# Varying a nanobody against Vibrio pyridoxamine 5-phosphate oxidase

Target, pyridoxamine 5-phosphate oxidase from Vibrio: MSINLSNLSASEKNKIELDKQASFLVWKLREAKAGPDEIDQAAAKIADDEEQASFLESVAKYKRVMGVA

Starting nanobody, numbered sequentially like the target: QVQLVESGGGLVQPGGSLRLSCAASGFTIEVRVMGWFRQDPGKEREFVAALGPIFGRTAYADSVKGRFTISRDNAKNTLYLQMNNPKPEDTAVYYCARARGALLTSSAEEYNYWGQGTQVTVSS

Backbone model:
């Protein structure tokens, strides 16, 4: 079941996409295919402060779910 | 609304220790760059330490390296500055701050939320 993105604000769409990116990057951390620098650099590319914080909240969430230190 | 409330300041003897706390509300400190700054009367704020989001990378002013430690407790949403072996030149008002971006920075202009400050006085 997909979400109808045409009804979401640009910021809401961005946060959904950033959540997917966070999940993928945390998976890479767990598999030792990326380091914390990759997370910091991904966050730095996000211009909007609240979207950036949302991305990092997603990273923290997926770290806990996947058991990454 | 974002609030930062410092506590733990006071008088300390050289060679002693003191821990400053900064209780944060209205946001999650784990996902923000947080910093400690200090200021003497008539001078600009001086960078002391910063703590990065998530993995907690740190940066320190050279004048405090090896003596001060920045840390946080995510469950309490609280930032700390442990001040070991303080010297008279560490006497200042200490401020907790939150940066606008995700990269560690020593530049005070990159911090957009500040606490009220707490006085630390190191006796001679």
């Amino acid at each position: 079941m997909s979400i109808n993105l045409s009804n979401l604000s640009a910021s809401e769409k961005n946060k959904i996409e950033l959540d997917k990116q966070a999940s993928f990057l945390v998976w890479k951390l767990r598999e030792a295919k990326a380091g914390p620098d990759e997370i910091d650099q991904a966050a730095a590319k996000i211009a909007d402060d609240e979207e950036q914080a949302s991305f990092l909240e997603s990273v923290a969430k997926y770290k806990r779910v996947m058991g990454v230190a | 609304q974002v609030q930062l409330v410092e506590s733990g300041g006071g008088l300390v003897q050289p060679g002693g220790s003191l821990r400053l706390s900064c209780a944060a509300s209205g946001f999650t400190i784990e996902v923000r760059v947080m910093g400690w700054f200090r200021q003497d009367p008539g001078k600009e704020r001086e960078f002391v330490a910063a703590l990065g989001p998530i993995f907690g990378r740190t940066a320190y002013a050279d004048s405090v390296k090896g003596r001060f430690t920045i840390s946080r407790d995510n469950a309490k949403n609280t930032l700390y500055l442990q001040m070991n072996n303080p010297k008279p030149e560490d006497t200042a008002v200490y401020y907790c701050a939150r940066a606008r971006g995700a990269l560690l920075t020593s530049s005070a202009e990159e911090y957009n939320y500040w606490g009220q400050g707490t006085q630390v006085t190191v006796s001679s």

Every structure and every change in binding here comes from computation, not experiment.

## CDR contacts along the target's helices

The first candidate combines the substitutions R57A and L103M. Binder R57, in CDR2, forms salt bridges with target D37 and D40, while L103, in CDR3, rests against target A44. Placed in the starting design, the pair shifts predicted binding unfavorably. Neither new residue keeps a stable contact, and alanine cannot supply the charge that complemented the aspartates.

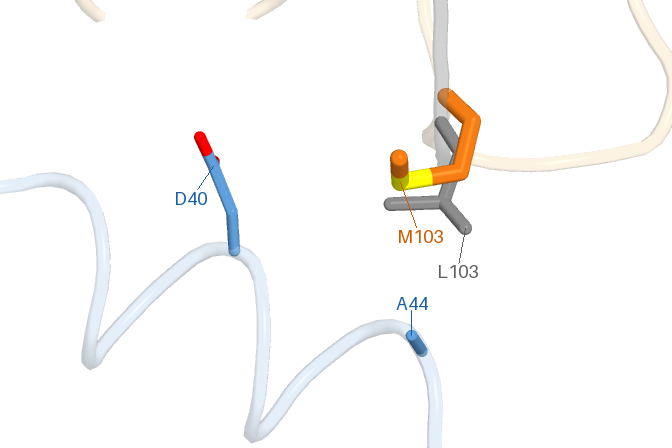
L103M near target D40 and A44, with the old side chain gray, the new one orange and target residues blue. These views use one predicted model apiece and draw its polar contacts as dashes; a bond that most other predictions lack is treated as absent in the text.

Next come F55M and A102P. Binder F55, in CDR2, lies against target L29, P36, I39 and K63; A102, in CDR3, touches target Q52 and hydrogen-bonds to it through the backbone. The variant is expected to fall far short of the starting design in binding. It cannot be placed reliably on the target. Methionine lacks the flat ring, and proline restricts the backbone and removes its amide hydrogen, so either could be responsible.

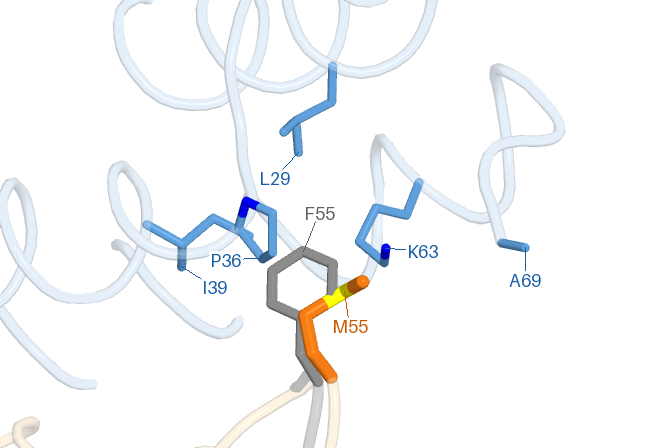
F55M with target L29, P36, I39, K63 and A69.

V31F and S107T alter binder V31, a CDR1 residue against target L56 and E57, and S107, which has no lasting contact. In this variant, the predicted hold is much weaker. No dependable binding geometry emerges, perhaps because the ring is too large for valine's place.

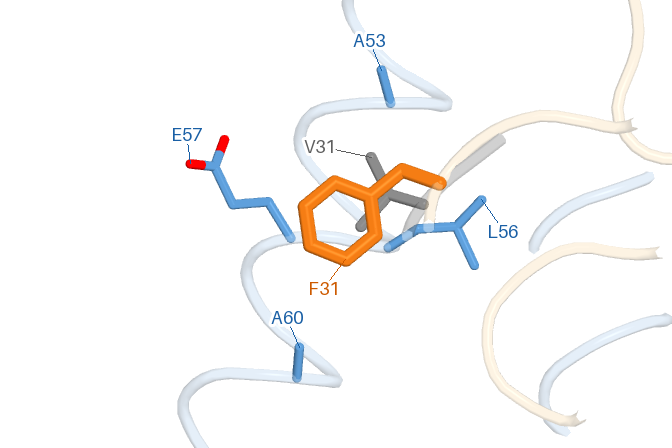
V31F with target A53, L56, E57 and A60.

F55H, R100Y and L103E replace the binder's CDR2 phenylalanine, an arginine grazing target D49 and Q52, and the leucine on target A44. From what the model says, they likely diminish binding. H55 keeps target P36 and hydrogen-bonds to D40, but gives up L29, I39 and K63. Binder Y100 meets target D49, binder I54 reaches target I39, and E103 finds no partner. The additions may not repay the lost nonpolar contact.

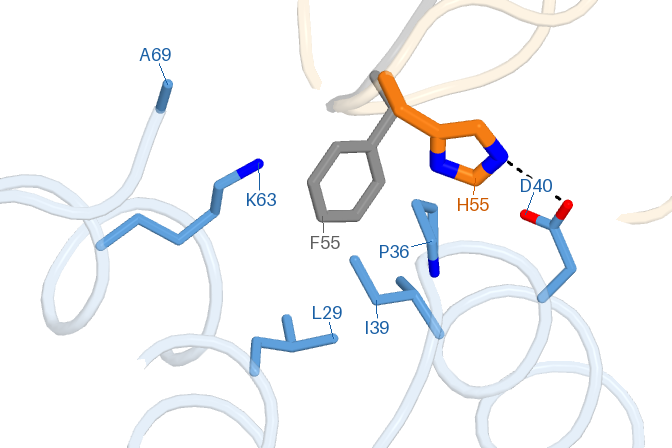
F55H with target L29, P36, I39, D40, K63 and A69.

V31W and L103F put aromatic rings where the binder meets target L56 and E57, and target A44, respectively. Together they shift predicted binding very unfavorably. The complex is too uncertain to interpret, though crowding is plausible at either site.

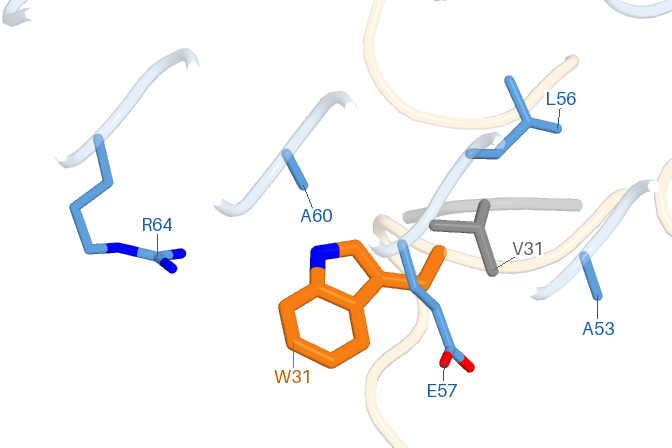
V31W with target A53, L56, E57, A60 and R64.

## CDR2 position 54 and the flanking loops

The next candidate carries I54V, L103S and S107T. Binder I54 sits on target L56, A60 and K63, L103 on target A44, and S107 has no regular partner. It is expected to surpass the starting design in binding, and becomes the best design so far. V54 contacts target L56, V59 and A60, S103 only brushes A44, and T107 stays free. Binder F55 gains target V68, and binder A102 gains target A43. Smaller side chains may let the loops settle closer, but no single substitution can be credited.

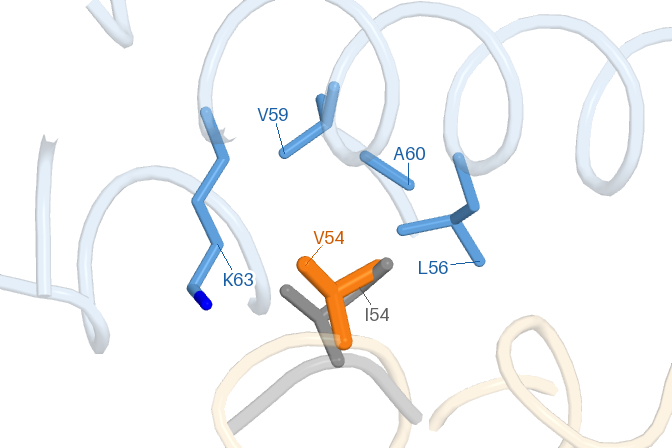
I54V with target L56, V59, A60 and K63.

On that background, T28K, V54L and R98K change a CDR1 threonine skimming target E57, the new valine, and a CDR3 arginine without stable contacts. The modelled hold is weaker than that of the best design so far. L54 keeps valine's partners and K98 gains none, while K28 approaches target R64, which probably repels it. The two newly gained contacts disappear, as does a salt bridge from binder R32 to target D49.

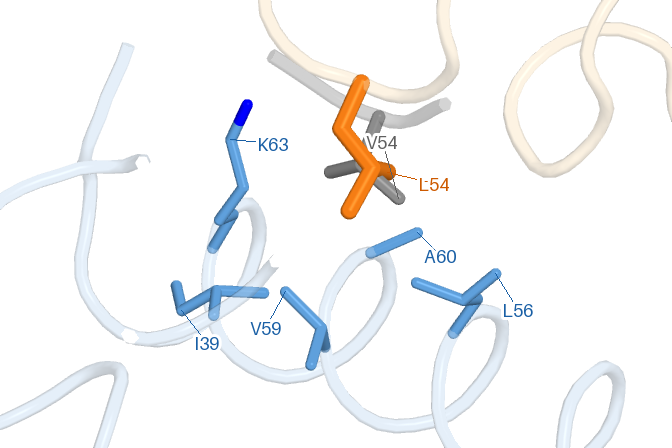
V54L with target I39, L56, V59, A60 and K63.

T28N and L104I revisit the binder threonine near target E57 and change a CDR3 leucine with no persistent contact. According to the model, they likely enhance binding, and both are carried forward. N28 still just skims target E57, and I104 remains free. Binder V31 gains target A53, but binder V54, F55 and A102 lose target V59, V68 and A43, respectively. These contacts do not explain the gain.

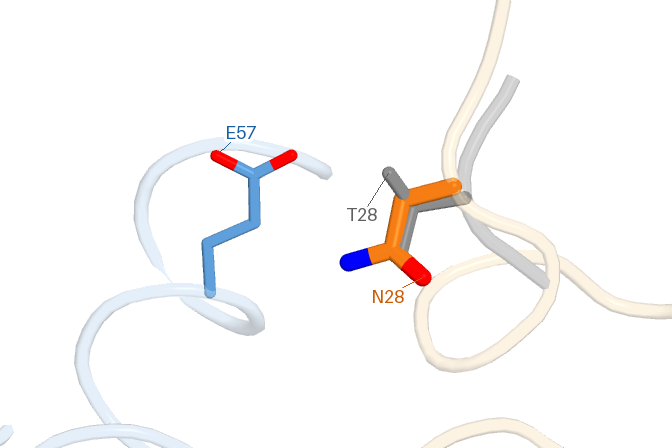
T28N beside target E57.

## Target D49 and the surface under CDR2

R32V and A102R replace the CDR1 arginine bridging to target D49 and the binder alanine against target Q52. Placed in the best design so far, they shift predicted binding sharply for the worse. R102 takes over the D49 salt bridge, hydrogen-bonds to Q52 and touches target L56, yet V32 has no partner and binder V31 loses target A53. More contacts at one position evidently need not help; R32 may do something a relocated charge cannot.

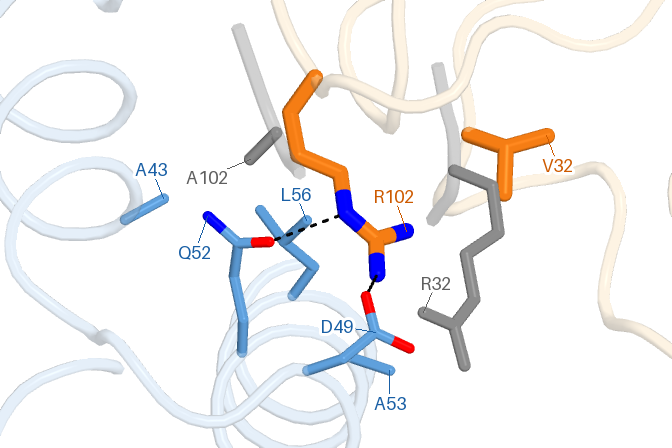
A102R and R32V with target A43, D49, Q52, A53 and L56.

P53E and F55L both fall in CDR2, where P53 leans on target L56 and F55 now covers target L29, P36, I39, V59 and K63. The variant is expected to bind far less well than the best design so far. Its placement is unreliable. Glutamate brings charge to a nonpolar contact and may loosen the loop, while leucine offers less surface than the ring.

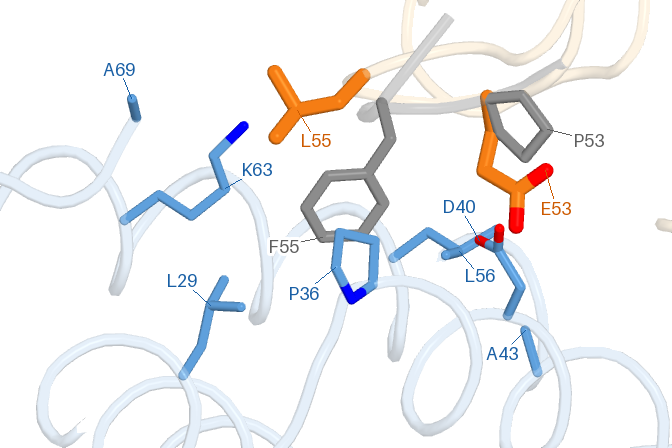
F55L and P53E, laid onto the earlier design's pose, with target L29, P36, D40, A43, L56, K63 and A69.

R32N and F55Y again alter the binder's bridge to target D49 and its ring on the patch around target P36. Here the predicted hold is much weaker. The model settles on no trustworthy arrangement. Asparagine removes the charge, and tyrosine's hydroxyl may be awkward to bury.

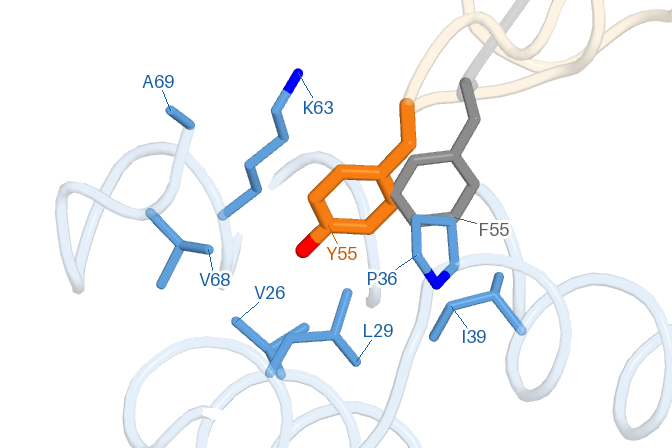
F55Y with target V26, L29, P36, I39, K63, V68 and A69.

V54T and S103G act on the binder valine, now against target L56 and K63, and the serine brushing target A44. By the model's account, they likely diminish binding greatly. No clear docking results. Threonine resembles valine in shape but adds polarity beside a leucine, and glycine may make CDR3 too flexible.

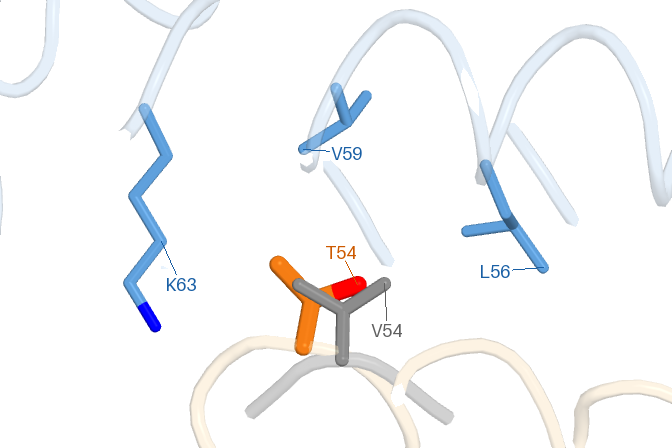
V54T with target L56, V59 and K63.

## The acidic patches and the face around target L56

R57Y and G101N change the binder arginine paired with target D37 and D40, and a CDR3 glycine grazing target Q52. In the best design so far, they shift predicted binding unfavorably. Y57 only skims target P36, D37 and D40, and N101 skims D49 and Q52. The salt bridges are probably lost without compensation.

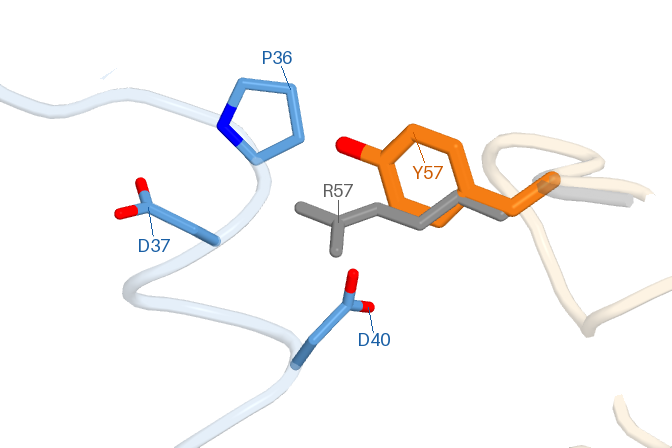
R57Y with target P36, D37 and D40.

V31S shrinks the binder residue on target A53, L56 and E57, while V54I restores isoleucine against target L56 and K63. This variant is expected to fall well short of the best design so far in binding. S31 loses target A53, although I54 adds target V59 and A60. Serine's smaller, polar surface may be costly, but the reversion could also contribute.

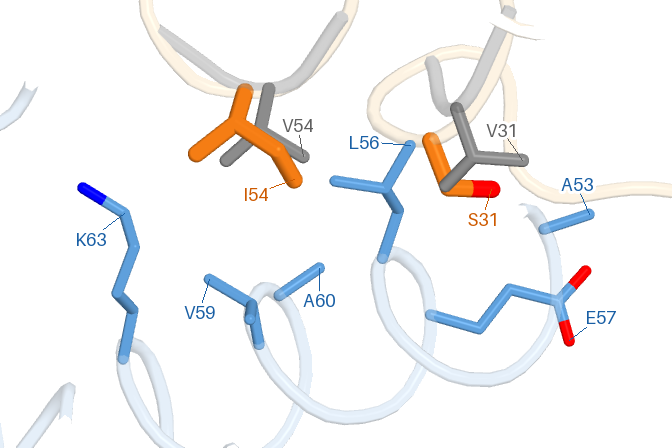
V54I and V31S with target A53, L56, E57, V59, A60 and K63.

V31N and S103T replace that same CDR1 valine and the binder serine near target A44. The computed hold is far weaker. The binding mode is uncertain, but with serine and the aromatics also faring poorly, position 31 seems to prefer a compact, nonpolar side chain.

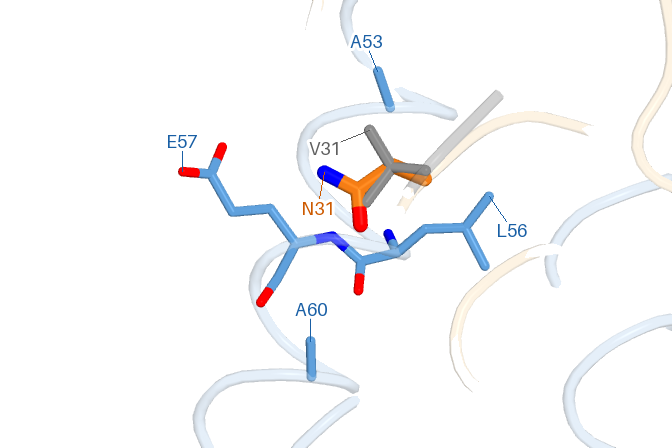
V31N with target A53, L56, E57 and A60.

R32Y and R57D remove the binder arginines that pair with target D49 and with target D37 and D40. The model says they likely diminish binding severely. Y32 merely brushes target A53, and D57 sits near target D40, probably turning attraction into repulsion.

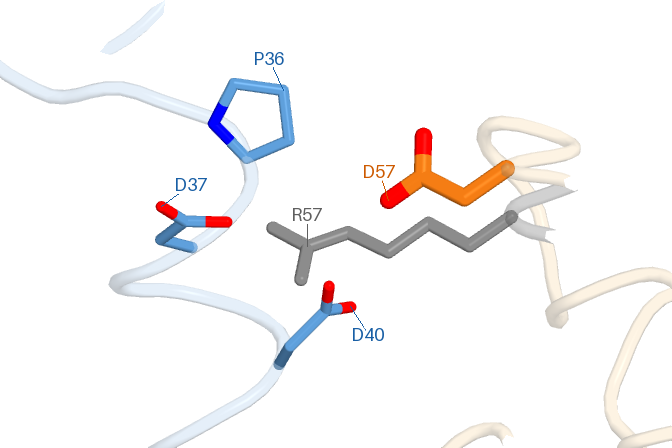
R57D with target P36, D37 and D40.

R57K and G101R alter the arginine on target D37 and D40 and the binder glycine near target Q52. Added to the best design so far, they shift predicted binding favorably, and both are kept. R101 forms a salt bridge with target D49 and hydrogen-bonds to Q52 and the backbone of A44, I46 and A47. K57 stays positive but only grazes the aspartates. Binder N28 now hydrogen-bonds to target E57, V54 trades target L56 for V59, and V31 loses target A53. Arginine's reach and multiple donors, which asparagine could not match, plausibly drive the gain, though neither substitution is tested alone.

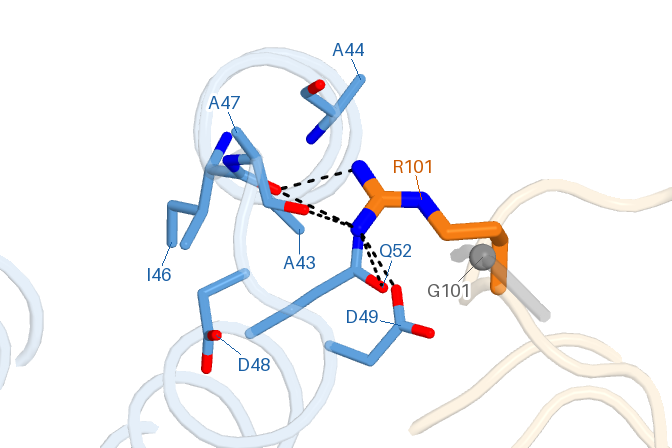
G101R with target A43, A44, I46, A47, D48, D49 and Q52.

R100S and A102V change binder R100, now bridging to target D49, and A102, whose backbone hydrogen-bonds to target Q52. The variant is expected to fall short of the best design so far in binding. S100 only brushes target D49 and Q52. V102 touches target A43, A44, Q52 and L56 but loses the hydrogen bond, and target V59 passes from binder V54 to F55. The added nonpolar contact may not offset the lost polar bonds.

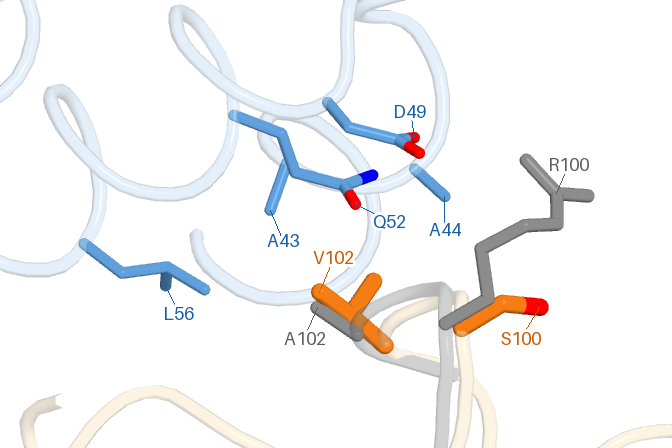
A102V and R100S with target A43, A44, D49, Q52 and L56.

## The assembled interface

The best design overall carries T28N, I54V, R57K, G101R, L103S, L104I and S107T. It is confidently modelled and predicted to bind far better than the start.

Final nanobody: QVQLVESGGGLVQPGGSLRLSCAASGFNIEVRVMGWFRQDPGKEREFVAALGPVFGKTAYADSVKGRFTISRDNAKNTLYLQMNNPKPEDTAVYYCARARRASITSTAEEYNYWGQGTQVTVSS

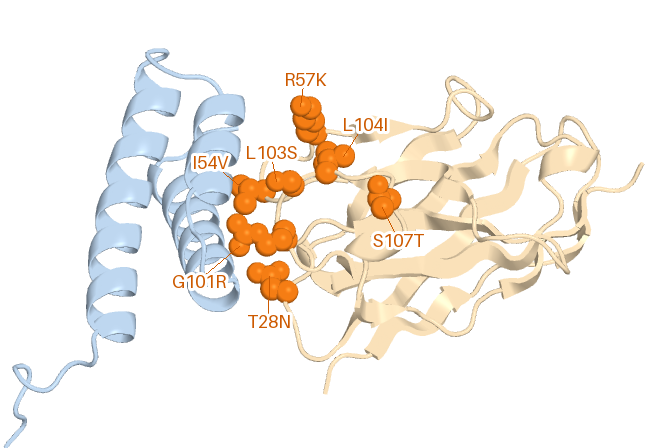
The final complex, with the target pale blue, the binder pale orange and side chains that differ from the start as orange spheres.

The predictions favor a compact nonpolar contact bordered by positive charge, although substitutions always come in groups, so each preference is an inference. Binder V31, P53 and V54 cover the target helix from L56 to K63, and F55 extends onto target L29 and P36. Phenylalanine fares best at 55, and valine at 31 and 54.

Around target D49 and Q52, the predictions favor arginines at binder 100 and 101, with alanine at 102 preserving its backbone hydrogen bond. Binder R32 is also worth keeping: every candidate replacing it fares far worse, though its salt bridge is not among the final design's main contacts. Position 57 appears to want a positive charge near target D37 and D40, position 28 a neutral hydrogen-bonding group for target E57, and position 103 does well with serine.

The predictions disfavor bulky or polar residues at binder 31, polar ones at 54, replacement of F55, and like charges near target D40 or R64.